# Side-chain swaps in an antibody against ribosomal protein bL21

The target was large ribosomal subunit protein bL21 from Chlorobiales: MRALVEISDKQFFVTEGEKLFVPTQKAEAGDTLTFEKVLLQSDGAAASLSPSCKVTAKLLRHIKGDKVTVFKKKRRKRYRVTRGHRQGFSEIEILSVA

The starting antibody Fv, with its heavy chain (HC) and light chain (LC) each numbered sequentially, was: VH: QVQLQQSGPELVRPGVSVKISCKGSGYTFTSHNMHWVKQSHAKSLEWIGVFFLVFNYINYNQKFKGRATMTVDKSSSTAYMELARLTSEDSAIYYCARDPGGFDLYLDMDYWGQGTSVTVSS VL: DIVLTQSPASLAVSLGQRATISCRASESVLMGSSNQLNWFQQKPGQPPKLLISAASSLESGVPARFIGSGSGTDFSLNIHPVEEDDTAMYFCQQQYMLPLTFGGGTKLEIK

Folding the sequences together gives this model.
């Protein structure tokens, strides 16, 4: 079962049982998520469009990317300019496409 | 043997449209997806969109949505891409490319047409 | 959109030596255990040709001297030994999410 699903304004090809990183979701580890914006669905034998099809996923964890630090001073402690730019992601596991 | 044969070069004036054809042979046309890709003078490649033939569904790159129109004629195994309101920045080589298609939704563009050169000049 | 940054922009390599081309993605393209990254070769006057899918899987008819590697955000294409026929532009491309995007390309010349 594979689908093209929209998650946080981005479009992903997902397969049941696969894990992927998506933009940070408002949920906690262990929660089940439901994504209703399914654009395409395939069952491996026939092509169909199904506006009632939904993707369910388990949120596994949240992660953040590396922090970008800008240093402006040789004495790093007192005049350290930290420009934190951490792009947040959620790792999810696709439970069903149905 | 898979072949994608594109229409010939186009020389057009700014503000008009161009419609490029891509005829597929050597495979089941309606079982595979058709992509369109622009290659500018700087050699950069830009994906225009894909026609998912088994789903009868089109996904456009937002950059081209509203200007690009992708259609197919299943009886002649021919895909078309029309680009409207051309400017000099649209001067490029335009490719059609298929992917393995079917119901797996993998988009590896494995066979490409020869390319269609479009020149927009005043 | 996922931005793919290739380096170097051009590269001249002696016959029989190793060419290394890098591709860095602005976001991870790993889905499950599969990296959604392809490599294309474009010889002068020709359309692009798919060389490698899923970061490391050689397409049919592609010589084993083409080796794709990497995961997540950092990928490379190695060509060893380099042959005269390898003079081309090389592009990485991702299919992790739409729109599909390409790297800026790397020109390989044999000298």

All structures and binding outcomes below were predicted by computer, not measured at the bench.

## HC Phe52 to Lys and HC Phe103 to Val

In the starting design, the first template, HC Phe52 rested against target Phe13 and Leu40. HC Phe103 lay along the target's Gly44–Ala47 loop and made a backbone hydrogen bond to Ser42. The candidate was predicted to show far weaker binding than the template. No reliable pose emerged, though a charge beside greasy residues and a smaller side chain on the loop were both plausible liabilities.

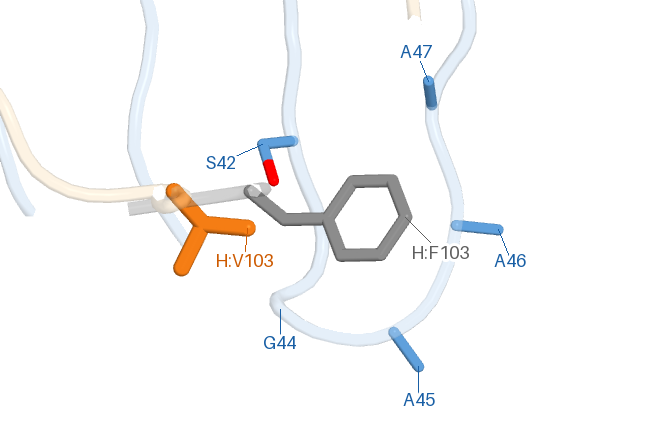
HC Phe103 to Val, overlaid on the template's pose near target Ser42 and Gly44–Ala47, with the old side chain gray, the new one orange and target residues blue. These views use one predicted model apiece and draw its polar contacts as dashes; only those that persist from model to model count as bonds in the text.

## HC Asp104 to Thr and LC Tyr96 to Leu

HC Asp104 made a backbone hydrogen bond to target Arg2, while LC Tyr96 touched target Phe12 and hydrogen-bonded to the Phe21 backbone. Next to the template, this candidate bound far better in the prediction, and it became the new template.

HC Thr104 only grazed the target. LC Leu96 kept the Phe12 contact and paired its backbone with that of target Phe13, while LC Met31 shifted from Phe13 to Val14. The smaller leucine may have let its loop settle against the target strand, although neither swap was tested alone.

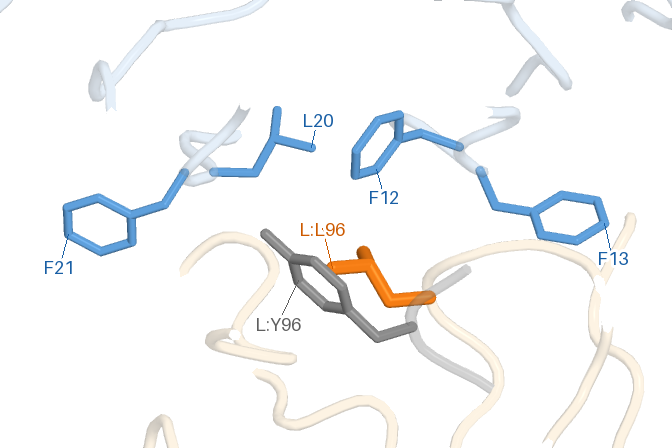
LC Tyr96 to Leu beside target Phe12, Phe13, Leu20 and Phe21.

## HC Phe55 to Tyr and LC Leu96 to Asp

HC Phe55 lay against target Leu40 and Leu49, and LC Leu96 covered target Phe12. Per the model, the pair probably impaired recognition severely. The candidate could not be placed with confidence. Both swaps brought polar groups to nonpolar surfaces, where shedding water would be costly.

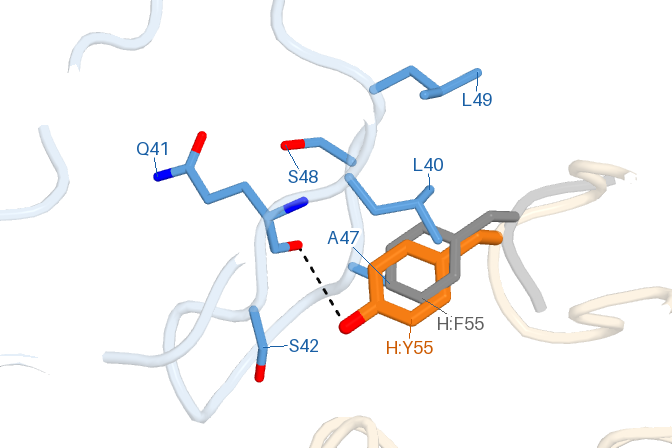
HC Phe55 to Tyr beside target Leu40, Ser48 and Leu49.

## HC Tyr57 to Met and LC Leu98 to Arg

HC Tyr57 touched target Leu40. LC Leu98 sat against target Leu4 and Phe13, with its backbone bonded to that of Gln11. In the computation, these swaps appeared to compromise binding badly. The pose was uncertain, but arginine seemed a poor match for so hydrophobic a site.

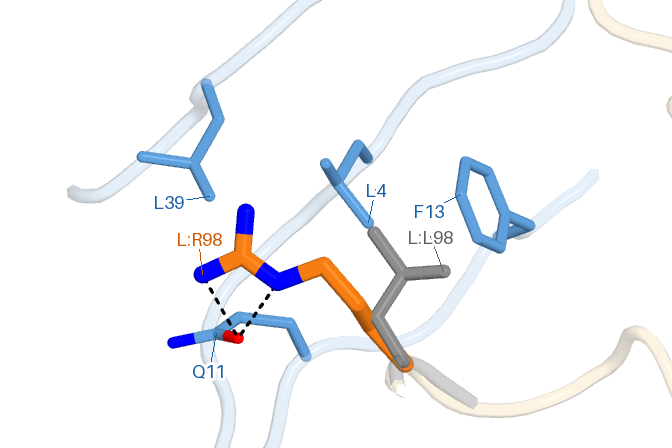
LC Leu98 to Arg beside target Leu4, Gln11 and Phe13.

## HC Leu105 to Ile and LC Ser33 to Asp

HC Leu105 contacted target Arg2, Ala3, Phe13, Leu40 and Ser42, whereas LC Ser33 just brushed target Glu18. Far weaker binding was predicted, with no dependable pose. Isoleucine's branch near the backbone may have fitted poorly, or the aspartate may have repelled Glu18.

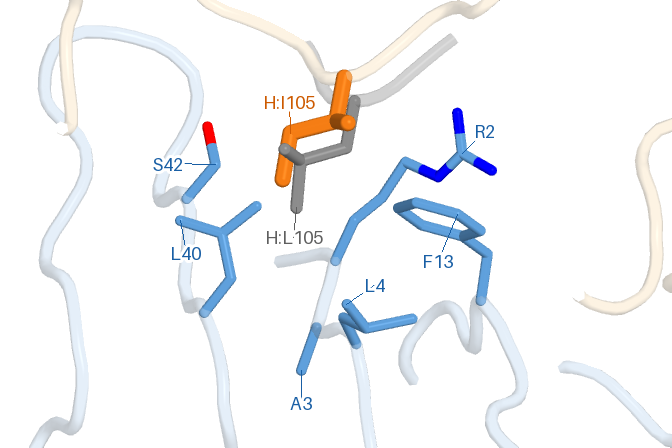
HC Leu105 to Ile among target Arg2, Ala3, Phe13, Leu40 and Ser42.

## LC Met31 to Leu and LC Met97 to Arg

LC Met31 touched target Val14, Glu18 and Leu20, and LC Met97 lay against target Lys10 and Phe12. Compared with the template, the modelled candidate bound far worse. Without a trustworthy pose the cause stayed open, though a positive charge near Lys10 was suspect.

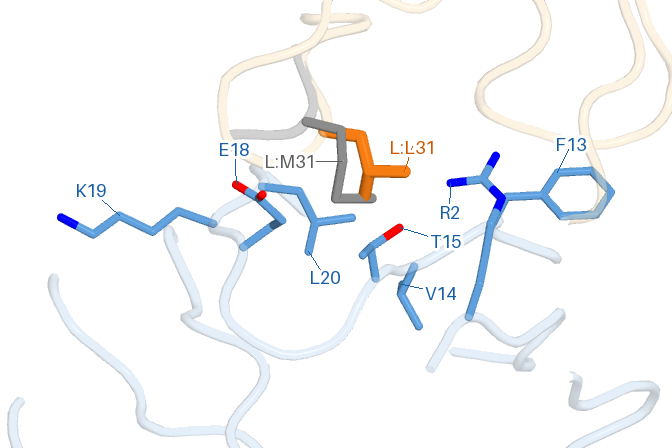
LC Met31 to Leu, overlaid on the template's pose near target Val14, Glu18 and Leu20.

## HC Phe55 to Leu and HC Thr104 to Asp

HC Phe55 rested on target Leu40 and Leu49, while HC Thr104 scarcely reached target Arg2 and Ser42. Per the model, the swaps probably enhanced recognition, and the candidate became the template.

HC Leu55 added contacts with target Ala47 and Ser48, and the restored HC Asp104 regained its backbone bond to Arg2. Either could have helped. The return to aspartate also suggested that LC Leu96 had driven the earlier gain.

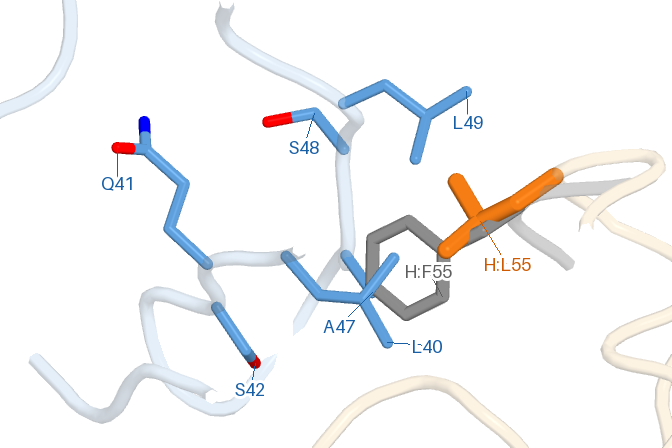
HC Phe55 to Leu beside target Leu40 and Ala47–Leu49.

## HC Leu55 to Phe and LC Leu98 to Val

HC Leu55 touched target Leu40 and Ala47–Leu49, and LC Leu98 touched target Leu4 and Phe13. In the computation, this pair appeared to compromise binding.

HC Phe55 kept the same partners. LC Val98 retained the Gln11 backbone bond but missed Leu4, so it may have been too short. Target Phe13 also lost contact with HC Leu105 while gaining it with HC Phe52.

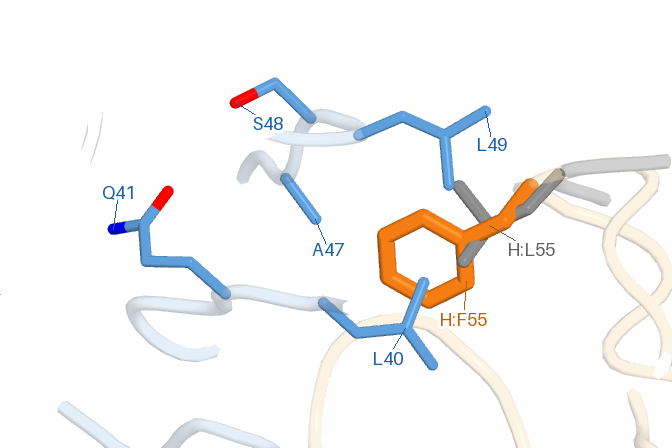
HC Leu55 to Phe beside target Leu40 and Ala47–Leu49.

## HC Tyr57 to Val and HC Leu107 to Ile

HC Tyr57 spanned target Leu40 and Leu49, and HC Leu107 met target Phe13. The candidate was expected to show far weaker binding than the template.

HC Val57 reached only Leu49. HC Ile107 still touched Phe13, but HC Leu105 lost that contact and HC Tyr106 left target Arg2. Losing the ring or disturbing CDR-H3 could each have been responsible.

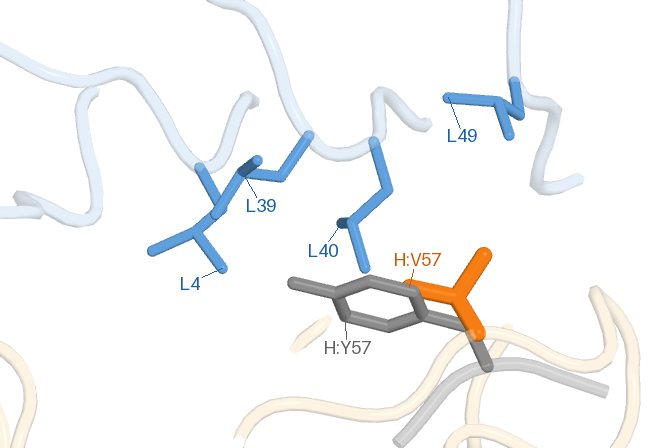
HC Tyr57 to Val beside target Leu40 and Leu49.

## HC Phe103 to Tyr and LC Met31 to Leu

HC Phe103 touched target Ala45 and Ala46, while LC Met31 contacted target Val14, Thr15, Glu18 and Leu20. Next to the template, the candidate was predicted to bind better, and both swaps were carried forward.

HC Tyr103 covered the whole Gly44–Ala47 stretch and kept the backbone bond to target Ser42, perhaps explaining the gain. LC Leu31 retained every partner but Thr15. Its presence here pointed to LC Arg97 as the likelier problem when those two were paired.

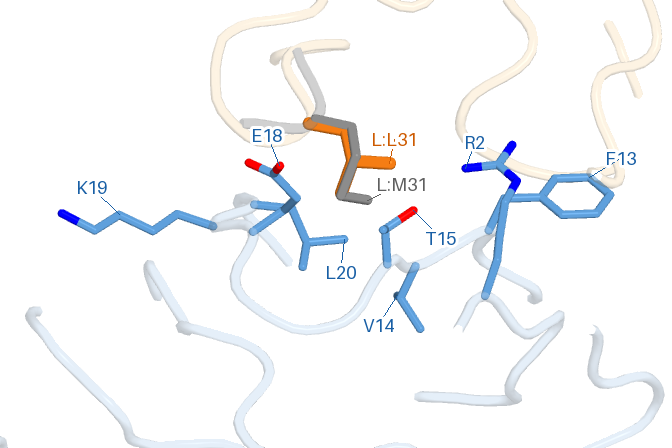
LC Met31 to Leu beside target Val14, Thr15, Glu18 and Leu20.

## HC Tyr57 to Met and LC Ser28 to Trp

HC Tyr57 lay on target Leu40 and Leu49, and LC Ser28 touched target Phe21. Per the model, these swaps probably damaged recognition greatly.

Both new residues kept those partners, but LC Glu27 lost target Phe89. The bulky tryptophan may have displaced its neighbor, though the contacts did not account for so large a drop.

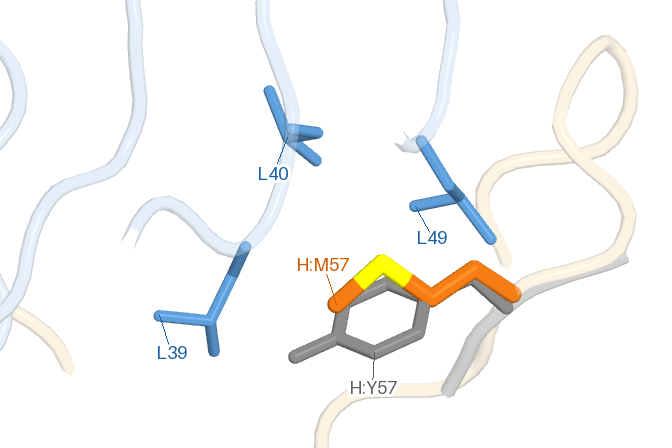
HC Tyr57 to Met beside target Leu39, Leu40 and Leu49.

## HC Phe52 to Tyr and HC Tyr106 to Ser

HC Phe52 touched target Leu40, and HC Tyr106 leaned on target Arg2. In the computation, the pair appeared roughly neutral, and the template was kept.

HC Tyr52 still met Leu40, while HC Ser106 hardly reached Arg2. HC Asn59 lost its hydrogen bond to target Gln11, and HC Leu105 left target Phe13. These contacts seemed dispensable here, unless opposing effects cancelled.

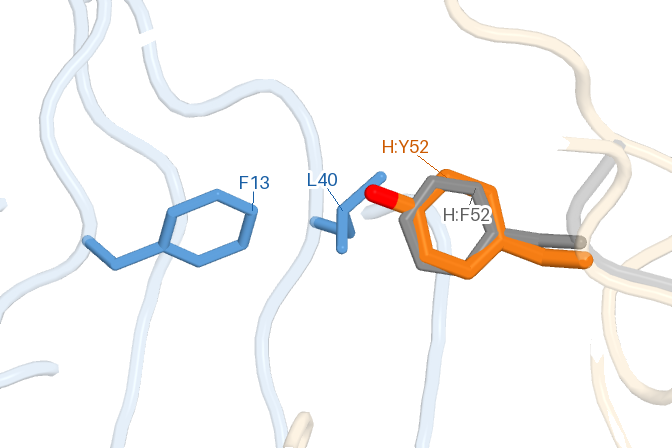
HC Phe52 to Tyr beside target Phe13 and Leu40.

## HC Leu55 to Phe and LC Met97 to Arg

HC Leu55 contacted target Leu40 and Ala47–Leu49, and LC Met97 contacted target Lys10 and Phe12. The prediction was for far weaker binding than the template's.

HC Phe55 lost Ser48 and Leu49, while LC Arg97 brought its positive charge close to Lys10. Repulsion would fit both candidates carrying this arginine, although poorer packing may have contributed.

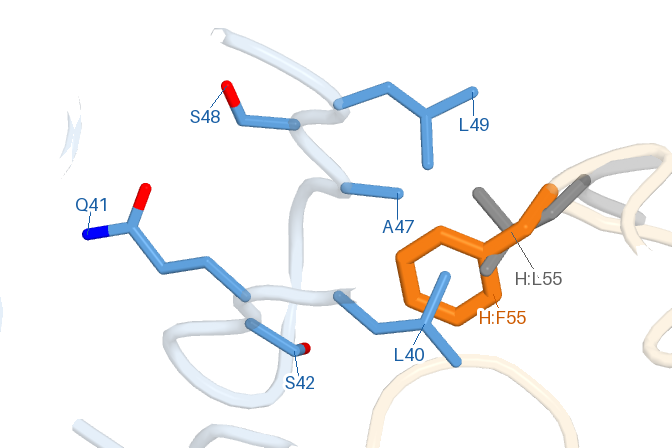
HC Leu55 to Phe beside target Leu40, Ala47, Ser48 and Leu49.

## HC Leu105 to Ala and LC Gly32 to Leu

HC Leu105 nestled among target Arg2, Phe13, Leu40 and Ser42, and LC Gly32 paired backbones with target Lys19. Against the template, the modelled candidate bound far worse and found no convincing pose. Alanine may have left a cavity, or leucine may have strained a backbone shape that needed glycine.

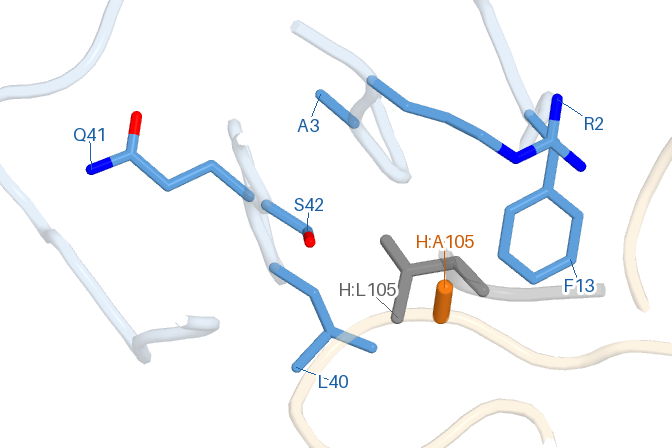
HC Leu105 to Ala, overlaid on the template's pose near target Arg2, Phe13, Leu40 and Ser42.

## HC Asp104 to Glu and LC Leu98 to Phe

HC Asp104 made its backbone bond to target Arg2, and LC Leu98 touched target Leu4 and Phe13. Per the model, the swaps probably impaired recognition sharply.

Both new residues kept their contacts, but HC Leu105 lost its packing against target Arg2 and Leu40. The larger side chains may have pushed it out of place.

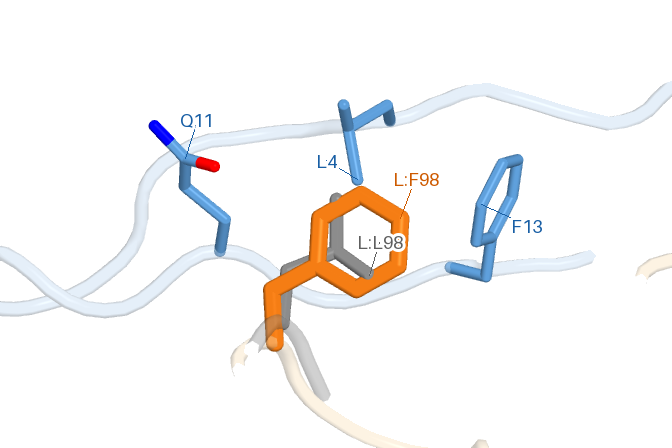
LC Leu98 to Phe beside target Leu4, Gln11 and Phe13.

## The final design and what the target favors

The best design carried HC Leu55, HC Tyr103, LC Leu31 and LC Leu96. It had a confidently modelled interface and was predicted to bind far better than the starting antibody.

Its sequence was: VH: QVQLQQSGPELVRPGVSVKISCKGSGYTFTSHNMHWVKQSHAKSLEWIGVFFLVLNYINYNQKFKGRATMTVDKSSSTAYMELARLTSEDSAIYYCARDPGGYDLYLDMDYWGQGTSVTVSS VL: DIVLTQSPASLAVSLGQRATISCRASESVLLGSSNQLNWFQQKPGQPPKLLISAASSLESGVPARFIGSGSGTDFSLNIHPVEEDDTAMYFCQQQLMLPLTFGGGTKLEIK

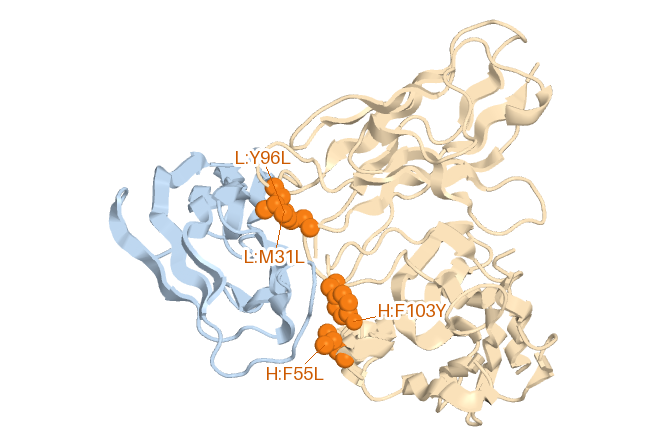
The final complex, with the target pale blue, the antibody pale orange and side chains that differ from the start as orange spheres.

Because swaps came in pairs, preferences at single positions remained inferences. The predictions favored a hydrophobic interface around target Phe12, Phe13 and Leu40, with leucine at HC 55, HC 105, HC 107, LC 96 and LC 98. They favored tyrosine at HC 57 over target Leu40 and Leu49, and at HC 103 along the Gly44–Ala47 loop. Backbone hydrogen bonds to target Arg2, Gln11, Phe13, Lys19 and Ser42 framed this packing, with aspartate retained at HC 104 and glycine at LC 32.

LC 31 accepted methionine or leucine, and tyrosine at HC 52 was tolerated together with serine at HC 106. The predictions argued against charges on the hydrophobic patches, arginine near target Lys10, and changes in size or branching at HC 105 and LC 98.